User: The target is a DUF3168 domain-containing protein from Sphingomonadales.
Target sequence: MTSMDAHFGRPNLLRNKDIRRRGADPLPLLLAQLLLRAGRPTVIDRTTSRPWASALFEGQRHTIWLRFSGAEAQKQKDRLLAGLDDAEWTLPGHFVADIAVDGEGVADEDVWVRLSALTIRDW
Starting nanobody, numbered sequentially: QVQLVESGGGLVQAGGSLRLSCAASGSTFNPNAMGWYRQAPGKQRELVATILRSGATDYADSVKGRFTISRDNAKNTVYLQMNSLKPEDTAVYYCRHIGKIDGTQRPYWGQGTQVTVSS

Backbone model:
Amino acid sequence: MTSMDAHFGRPNLLRNKDIRRRGADPLPLLLAQLLLRAGRPTVIDRTTSRPWASALFEGQRHTIWLRFSGAEAQKQKDRLLAGLDDAEWTLPGHFVADIAVDGEGVADEDVWVRLSALTIRDW
Amino acid sequence: QVQLVESGGGLVQAGGSLRLSCAASGSTFNPNAMGWYRQAPGKQRELVATILRSGATDYADSVKGRFTISRDNAKNTVYLQMNSLKPEDTAVYYCRHIGKIDGTQRPYWGQGTQVTVSS
């Protein structure tokens, strides 16, 4: 079954543009990939995102706090960060223009890392 | 795999000029866009200049009018001409592709090239 046949005969109460834009937020999928890379029980403590734009590009700058806990916390942090600059991210309609450590430390016996990631809408 | 090698950095007095080069190995590498990034100690890495395959360019406000990005597709090389350098331009400069190649994005970073601007 092809997805193209599934959508031609349906009334659309929302514009196609609105549907595509609603599903295009890159952050949830980026976070899922970060968590997979780090391994359980690592969690995302918080995120903030700000619009970012230039003459040629449009996107968002994300600040992402990860918290590593348990006996493997330091090893999981090291695994997340090893090769972070070389990592490939799969974000439909977007790409990661930059991702880097912006801070790290220990709080309440957990290890934390703050990442800065710039996502740009693909052309 | 692809390697990007930056060169041309050095020590220069404020007001001076440098020309950075970014040579790509792996001759099938032809991204839609290339960029120059810089990172000063203790600061976030920032994108300062971009060039599309079409030749269209873009610059961060902090370098507009002073920096010029160009590319030579035959040599698989991207250049950054930096004029009227200021101490705040001191950073490690990196080049990288911007966007996806053949449906995937694989970032390739080198060691960068150090630019130091003295007053």
């Amino acid at each position: 079954m092809t997805s193209m046949d599934a959508h031609f005969g349906r009334p659309n109460l929302l514009r196609n543009k609105d549907i595509r834009r609603r599903g295009a937020d890159p952050l949830p999928l980026l976070l899922a990939q970060l968590l997979l890379r780090a391994g359980r029980p690592t969690v995302i403590d918080r995120t903030t995102s700000r619009p970012w734009a230039s003459a040629l590009f449009e996107g968002q700058r994300h600040t992402i706090w990860l918290r590593f806990s348990g006996a493997e916390a330091q090893k999981q942090k090291d695994r997340l960060l090893a090769g972070l600059d070389d990592a490939e991210w799969t974000l439909p309609g977007h790409f990661v223009a930059d991702i880097a450590v912006d801070g790290e430390g220990v709080a309440d016996e957990d290890v934390w890392v703050r990442l800065s990631a710039l996502t740009i809408r693909d052309w | 795999q692809v390697q990007l090698v930056e060169s041309g950095g050095g020590l220069v007095q404020a007001g001076g000029s440098l020309r950075l080069s970014c040579a790509a190995s792996g001759s099938t590498f032809n991204p839609n866009a290339m960029g120059w990034y810089r990172q000063a100690p203790g600061k976030q890495r920032e994108l300062v200049a971009t060039i599309l395959r079409s030749g269209a360019t873009d610059y961060a406000d902090s370098v507009k009018g002073r920096f010029t990005i160009s590319r030579d597709n035959a040599k698989n090389t991207v250049y950054l001409q930096m004029n009227s350098l200021k101490p705040e331009d001191t950073a490690v400069y990196y080049c990288r592709h911007i966007g996806k190649i053949d449906g995937t994005q694989r970032p390739y970073w080198g060691q960068g090239t150090q630019v130091t601007v003295s007053s």
Structures and binding effects alike are computed by a model, not measured. The first step makes one replacement in the binder's CDR3, K100R. What does it do?

Advisor: K100R is predicted to weaken binding, so the starting design stays the incumbent. Arginine keeps lysine's positive charge but is bulkier. The model finds no trustworthy placement for the binder with either residue, so there are no reliable contacts to explain the drop.

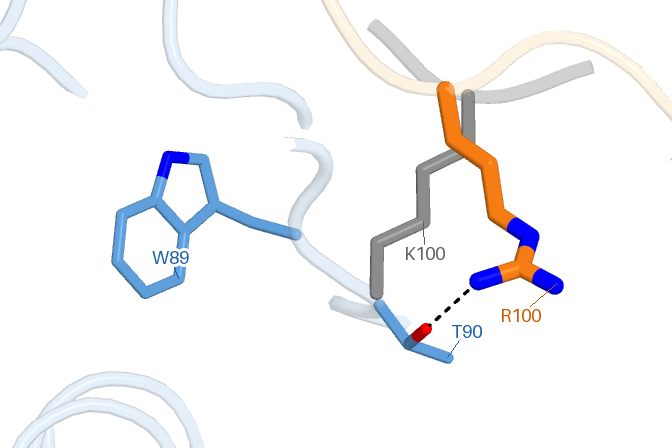
K100R in the binder, with the old side chain in gray, the new one in orange and target residues W89 and T90 in blue; the old binder is laid onto the new pose. Throughout, dashed lines are the polar contacts of just the one model drawn; the discussion ignores those that don't recur across predictions.

User: The next step returns to K100 and pairs T57S in CDR2 with R96L in CDR3. How does that pair fare?

Advisor: It is expected to reduce affinity, and the incumbent is unchanged. T57S trims a small polar side chain, while R96L exchanges a positive charge for a nonpolar side chain. Neither version is placed with confidence, so the loss can't be traced to a contact or assigned to one of the two replacements.

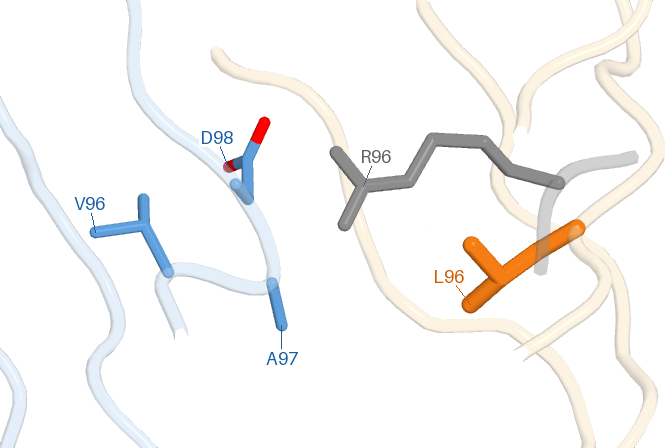
R96L in the binder beside target residues V96, A97 and D98.

User: What if three CDR3 positions change together on the incumbent: R96V, T104Y and Q105L?

Advisor: Binding is predicted to weaken again, so all three are dropped. The set removes a charge at 96, adds an aromatic ring at 104 and replaces a polar amide with a nonpolar side chain at 105. With no dependable pose before or after, the contacts don't say which change does the harm.

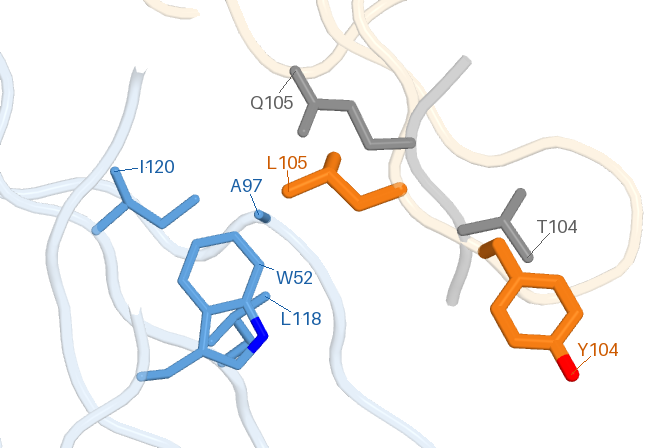
Q105L and T104Y in the binder near target residues W52, A97, L118 and I120, with the old binder laid onto the new pose.

User: The following step tries I98M and Q105R, both in CDR3. Does a longer, flexible side chain at 98 help alongside a charged one at 105?

Advisor: No, the pair is expected to reduce affinity, and the incumbent holds. I98M stays nonpolar, whereas Q105R introduces a positive charge. Their separate effects are unknown, and the binder's placement is still too uncertain to supply a reason.

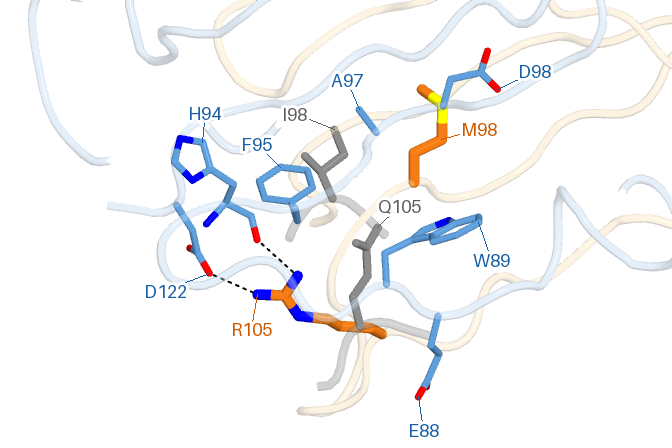
Q105R and I98M in the binder, with target residues E88, W89, H94, F95, A97, D98 and D122.

User: Now T57L in CDR2 joins R96L and T104R in CDR3. Where does that leave the design?

Advisor: Behind the incumbent: this trio is predicted to weaken binding. It puts nonpolar side chains at 57 and 96 and a positive charge at 104. R96L has now appeared in two losing sets, but never by itself, so its own effect remains open. The contacts are again too poorly defined to help.

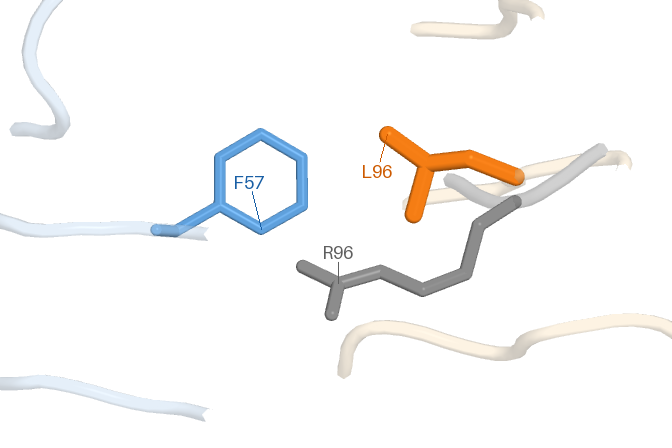
R96L in the binder near target residue F57, with the old binder laid onto the new pose.

User: The next step is a single CDR3 replacement, T104I. What happens when threonine's polar hydroxyl group gives way to a fully nonpolar side chain?

Advisor: T104I is expected to enhance affinity by a large margin, and it becomes the incumbent. The model now places the binder confidently, with I104 packing against the target's E88. Isoleucine's greasier side chain may suit this spot better than threonine, but that one contact hardly accounts for so large a gain, and there is no reliable earlier pose for comparison.

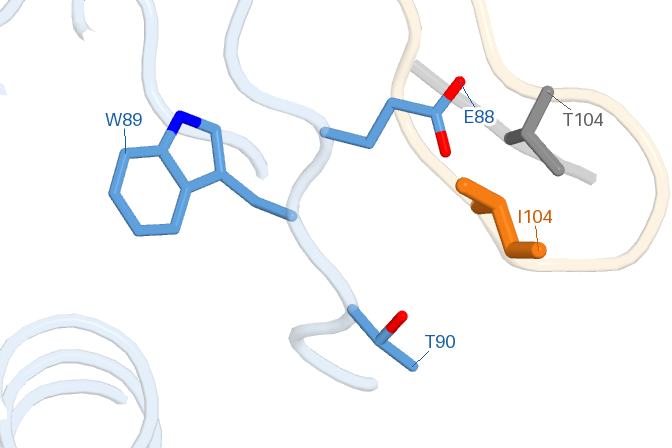
T104I in the binder beside target residues E88, W89 and T90.

User: With I104 carried forward, the next step combines S54N in CDR2 with K100Y in CDR3. What changes?

Advisor: The pair is predicted to weaken binding greatly, so S54 and K100 stay. In the incumbent, K100 forms a salt bridge with the target's D122, hydrogen-bonds to the backbone of L91 and H94, and packs on F95 and D122. Y100 keeps the backbone bonds and packs on H94 and F95, but being uncharged it cannot keep the salt bridge. That loss probably contributes.

S54 also gives up a hydrogen bond to E58, while N54 packs on L56 and F57. A new bond from the binder's R96 to the backbone of D85 does not rescue the design. The two replacements are not separated.

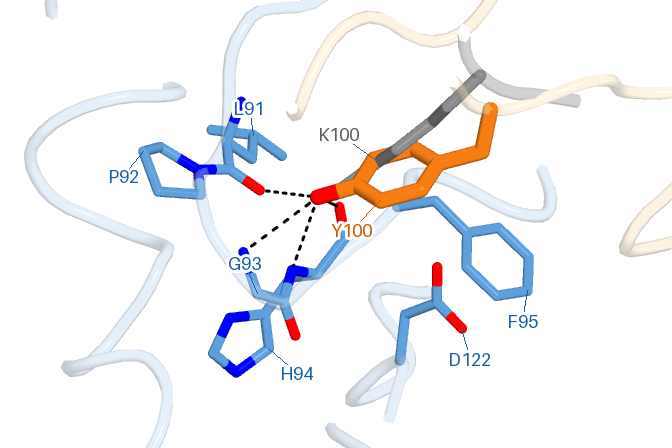
K100Y in the binder with target residues L91, P92, G93, H94, F95 and D122.

User: Next come D58I in CDR2 and P107S in CDR3. Is giving up the charge at 58 a good trade?

Advisor: Together they are predicted to strengthen binding, and both are carried forward with T104I. D58 packs on the target's W52 and pairs with its R61; I58 loses that salt bridge but packs on W52 and L118. A nonpolar side chain plausibly suits those two nonpolar neighbors.

At 107, proline's packing on D86 shrinks to slight contact with D85 and D86. Elsewhere, the binder's R45 gains a salt bridge with D85 and Y37 a bond to the backbone of A97, while N32 loses its bond to D122. The gain therefore belongs to the pair, not to D58I alone.

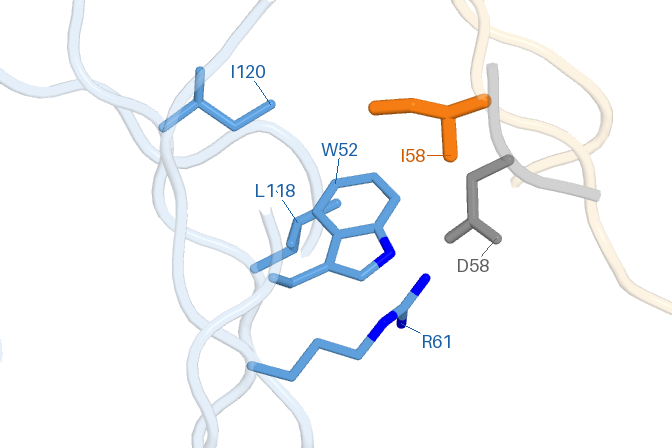
D58I in the binder beside target residues W52, R61, L118 and I120.

User: On this new incumbent, I98L swaps one nonpolar CDR3 side chain for another of the same size. Does the shape matter?

Advisor: Hardly: I98L is predicted to leave binding about unchanged, so I98 stays. The contact moves from the target's A97 to F95. The binder's L52 also gains packing on F95, while its A33 loses packing there and R106 loses packing on E88. These gains and losses may roughly cancel.

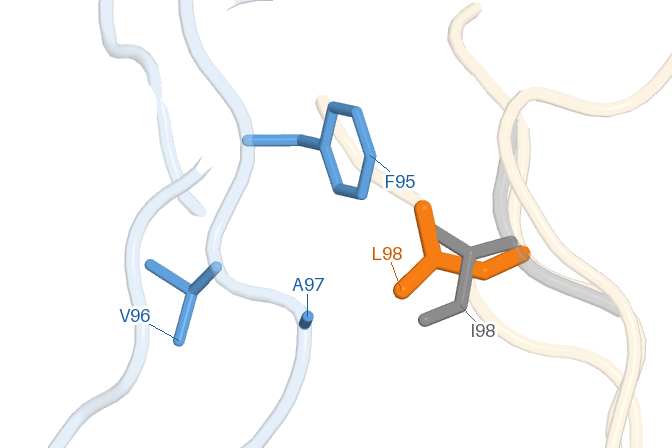
I98L in the binder with target residues F95, V96 and A97.

User: The next step pairs S54L in CDR2 with R106K in CDR3. Does a nonpolar side chain at 54 improve matters?

Advisor: Affinity is expected to stay about level, and the incumbent remains. S54 hydrogen-bonds to the backbone of L56; L54 instead packs on L56 and F57, so polar contact is traded for nonpolar contact. K106 keeps R106's salt bridge with E88 but loses its packing there. The level result covers the pair and could hide opposing effects.

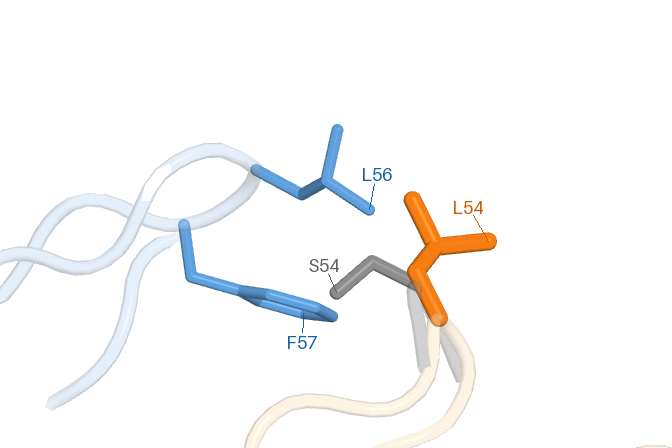
S54L in the binder near target residues L56 and F57.

User: What about A33L, a larger nonpolar side chain in CDR1?

Advisor: It makes little difference to predicted binding, so A33 is kept. Both residues pack on the target's F95. The binder's I58 gains packing on I120, but Y37 loses a hydrogen bond to D98, L52 loses packing on F57, and I98 loses its contact with A97. The extra bulk seems to bring no net benefit.

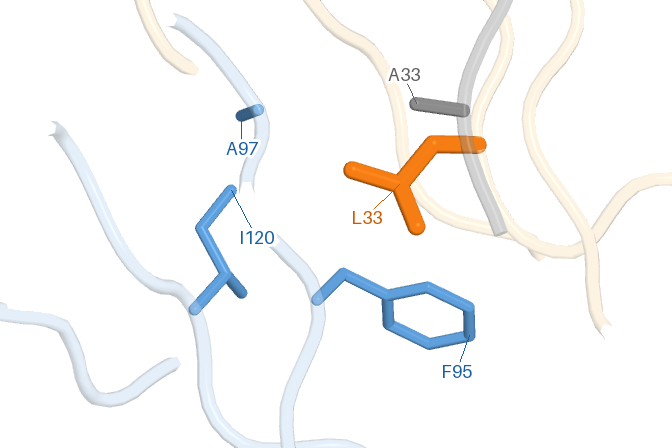
A33L in the binder beside target residues F95, A97 and I120.

User: The next step makes three replacements: N32L in CDR1, A56G in CDR2 and G99L in CDR3. How do they do as a group?

Advisor: The group is expected to enhance affinity, and all three join the incumbent. N32 packs on the target's F95; L32 packs on F95 and D122. That larger nonpolar side chain is a plausible contributor beside F95.

A56G goes the other way, reducing packing on L56 and F57 to slight contact. Position 99 has no lasting contact with the target before or after. The three are never tested apart, so N32L can't be given sole credit.

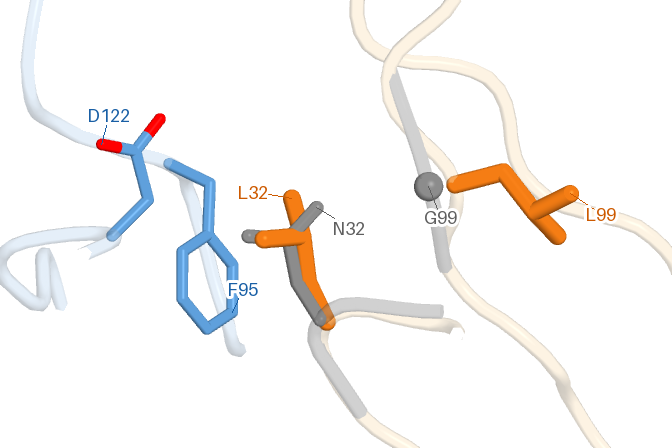
N32L and G99L in the binder with target residues F95 and D122.

User: R96K and G103R, both in CDR3, are next. Can lysine stand in for arginine at 96?

Advisor: In this pair, it is predicted to leave binding about the same, and neither replacement is kept. R96 hydrogen-bonds to the backbone of A97, while K96 has only slight contact with that residue. At 103, glycine and arginine alike make only marginal contact with W89 and T90. The lost bond seems to matter little here, though G103R could be masking a cost.

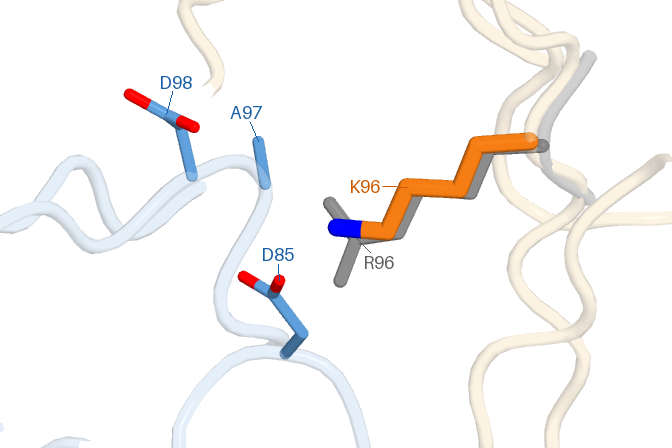
R96K in the binder beside target residues D85, A97 and D98.

User: Then a single CDR3 replacement, Q105K. Does lysine work in glutamine's place?

Advisor: No, Q105K is predicted to weaken binding greatly, and Q105 stays. Q105 has a backbone-to-backbone hydrogen bond with the target's W89, a side-chain bond to the backbone of V96, and packing on W89, F95 and V96. With K105 the model no longer places the binder confidently, so the new contacts are unknown. Lysine's positive charge, in place of a neutral amide, may be poorly suited to this site.

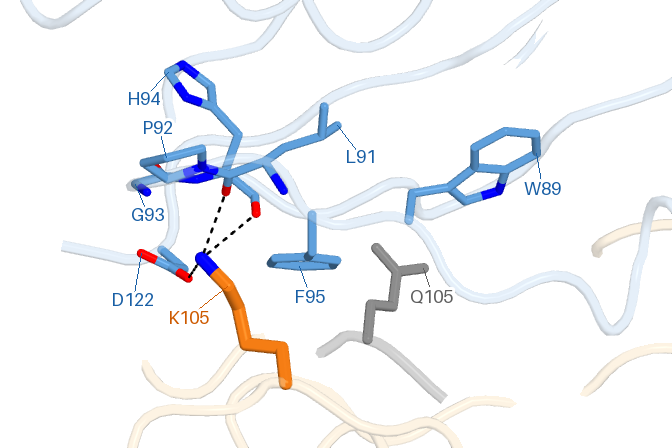
Q105K in the binder with target residues W89, L91, P92, G93, H94, F95 and D122.

User: The next step alters three positions: L32F in CDR1, with L52K and I58Y in CDR2. What comes of adding two aromatic rings and a charge?

Advisor: The set is expected to reduce affinity, so the incumbent stands. F32 retains packing on F95 and D122, and Y58 retains packing on W52. The clearest change is at 52: L52 packs on F57 and I120, whereas K52 packs on F95 and bonds to the backbone of R121. Putting a charge where a nonpolar side chain meets nonpolar residues may be costly.

The binder's Y37 and S54 also lose hydrogen bonds, and I98 loses its packing on A97. The blame can't be pinned on L52K alone.

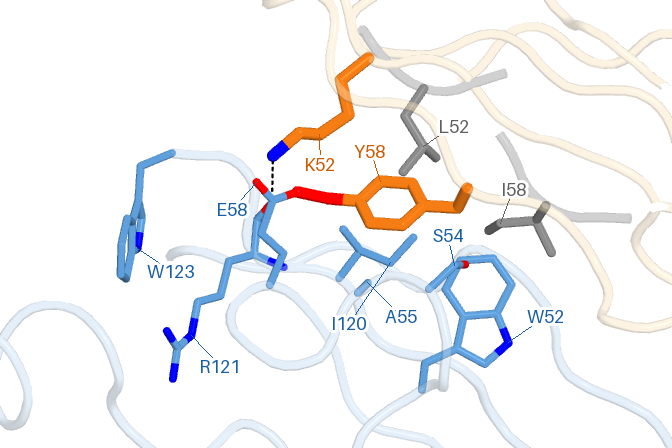
L52K and I58Y in the binder near target residues W52, S54, A55, E58, I120, R121 and W123.

User: Now R96K is tried without G103R. Does separating them change the picture?

Advisor: No, R96K alone is also predicted to leave binding about unchanged, and R96 remains. The bond to the backbone of A97 again gives way to slight contact, while the binder's Q44 gains a bond to the backbone of V101. Lysine preserves the positive charge, which may be enough at this position.

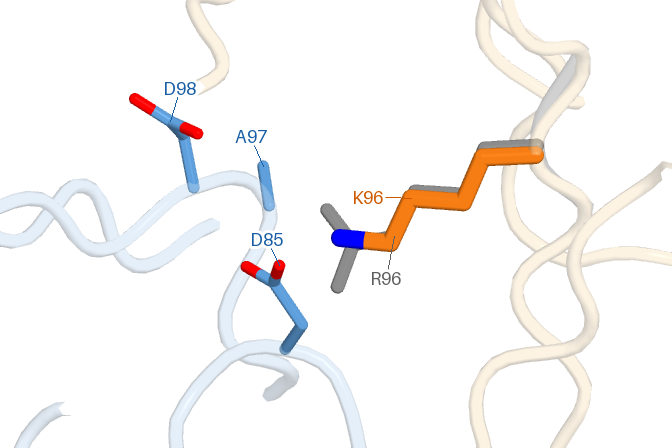
R96K in the binder, tested alone, with target residues D85, A97 and D98.

User: Another step combines I58T in CDR2 with I98W and K100H in CDR3. What does this set do?

Advisor: It is predicted to weaken binding greatly, and none of it is kept. The binder shifts on the target. T58 still packs on W52 and adds S54 and E58, and W98 still packs on F95 and A97. K100, however, gives up its salt bridge with D122 and its bonds to the backbone of L91 and H94, and H100 makes no lasting contact.

Losing that anchor is a likely contributor, but the three replacements and the shifted pose can't be disentangled.

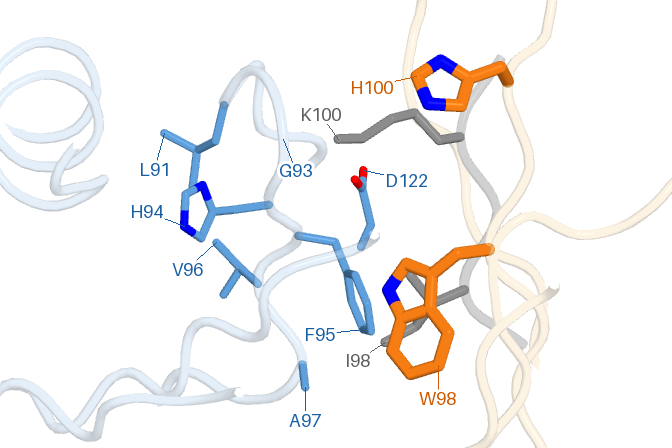
I98W and K100H in the binder beside target residues L91, G93, H94, F95, V96, A97 and D122.

User: Which design is best at the end, and what has changed from the start?

Advisor: The best is the incumbent from the N32L, A56G and G99L step, which also carries T104I, D58I and P107S. Its predicted affinity is far above the starting design's, and its modelled pose is confident.
Final sequence: QVQLVESGGGLVQAGGSLRLSCAASGSTFNPLAMGWYRQAPGKQRELVATILRSGGTIYADSVKGRFTISRDNAKNTVYLQMNSLKPEDTAVYYCRHILKIDGIQRSYWGQGTQVTVSS

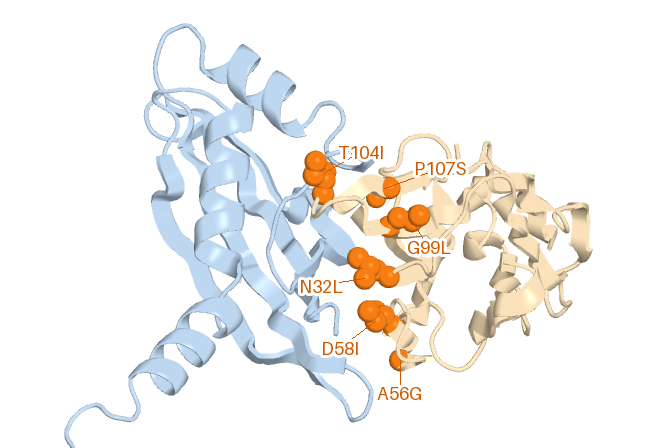
The whole final complex, with the target in pale blue, the binder in pale orange and the side chains that differ from the start as orange spheres.

User: So what does this target want from a binder?

Advisor: The predictions favor nonpolar side chains around the target's F95, F57, W52 and I120, supplied by L32, A33, L52, I58 and I98. Leucine works about as well as isoleucine at 98, and enlarging A33 to leucine gains nothing. I58 and L32 arrive in improving groups, so their individual value is likely but not isolated. I104 has the clearest support: it improves the design greatly by itself.

Around that nonpolar center, positive charges suit the target's acidic residues. K100 pairs with D122, R45 with D85 and R106 with E88. Keeping K100 is favored: arginine does worse in the starting design, and tyrosine and histidine each appear in heavily losing sets. At 96, lysine serves about as well as arginine.

Q105 is best left as glutamine. Lysine alone is very costly there, and leucine and arginine both occur in losing combinations. It also seems wise to avoid a charge at 52, though that warning rests on a set of three replacements.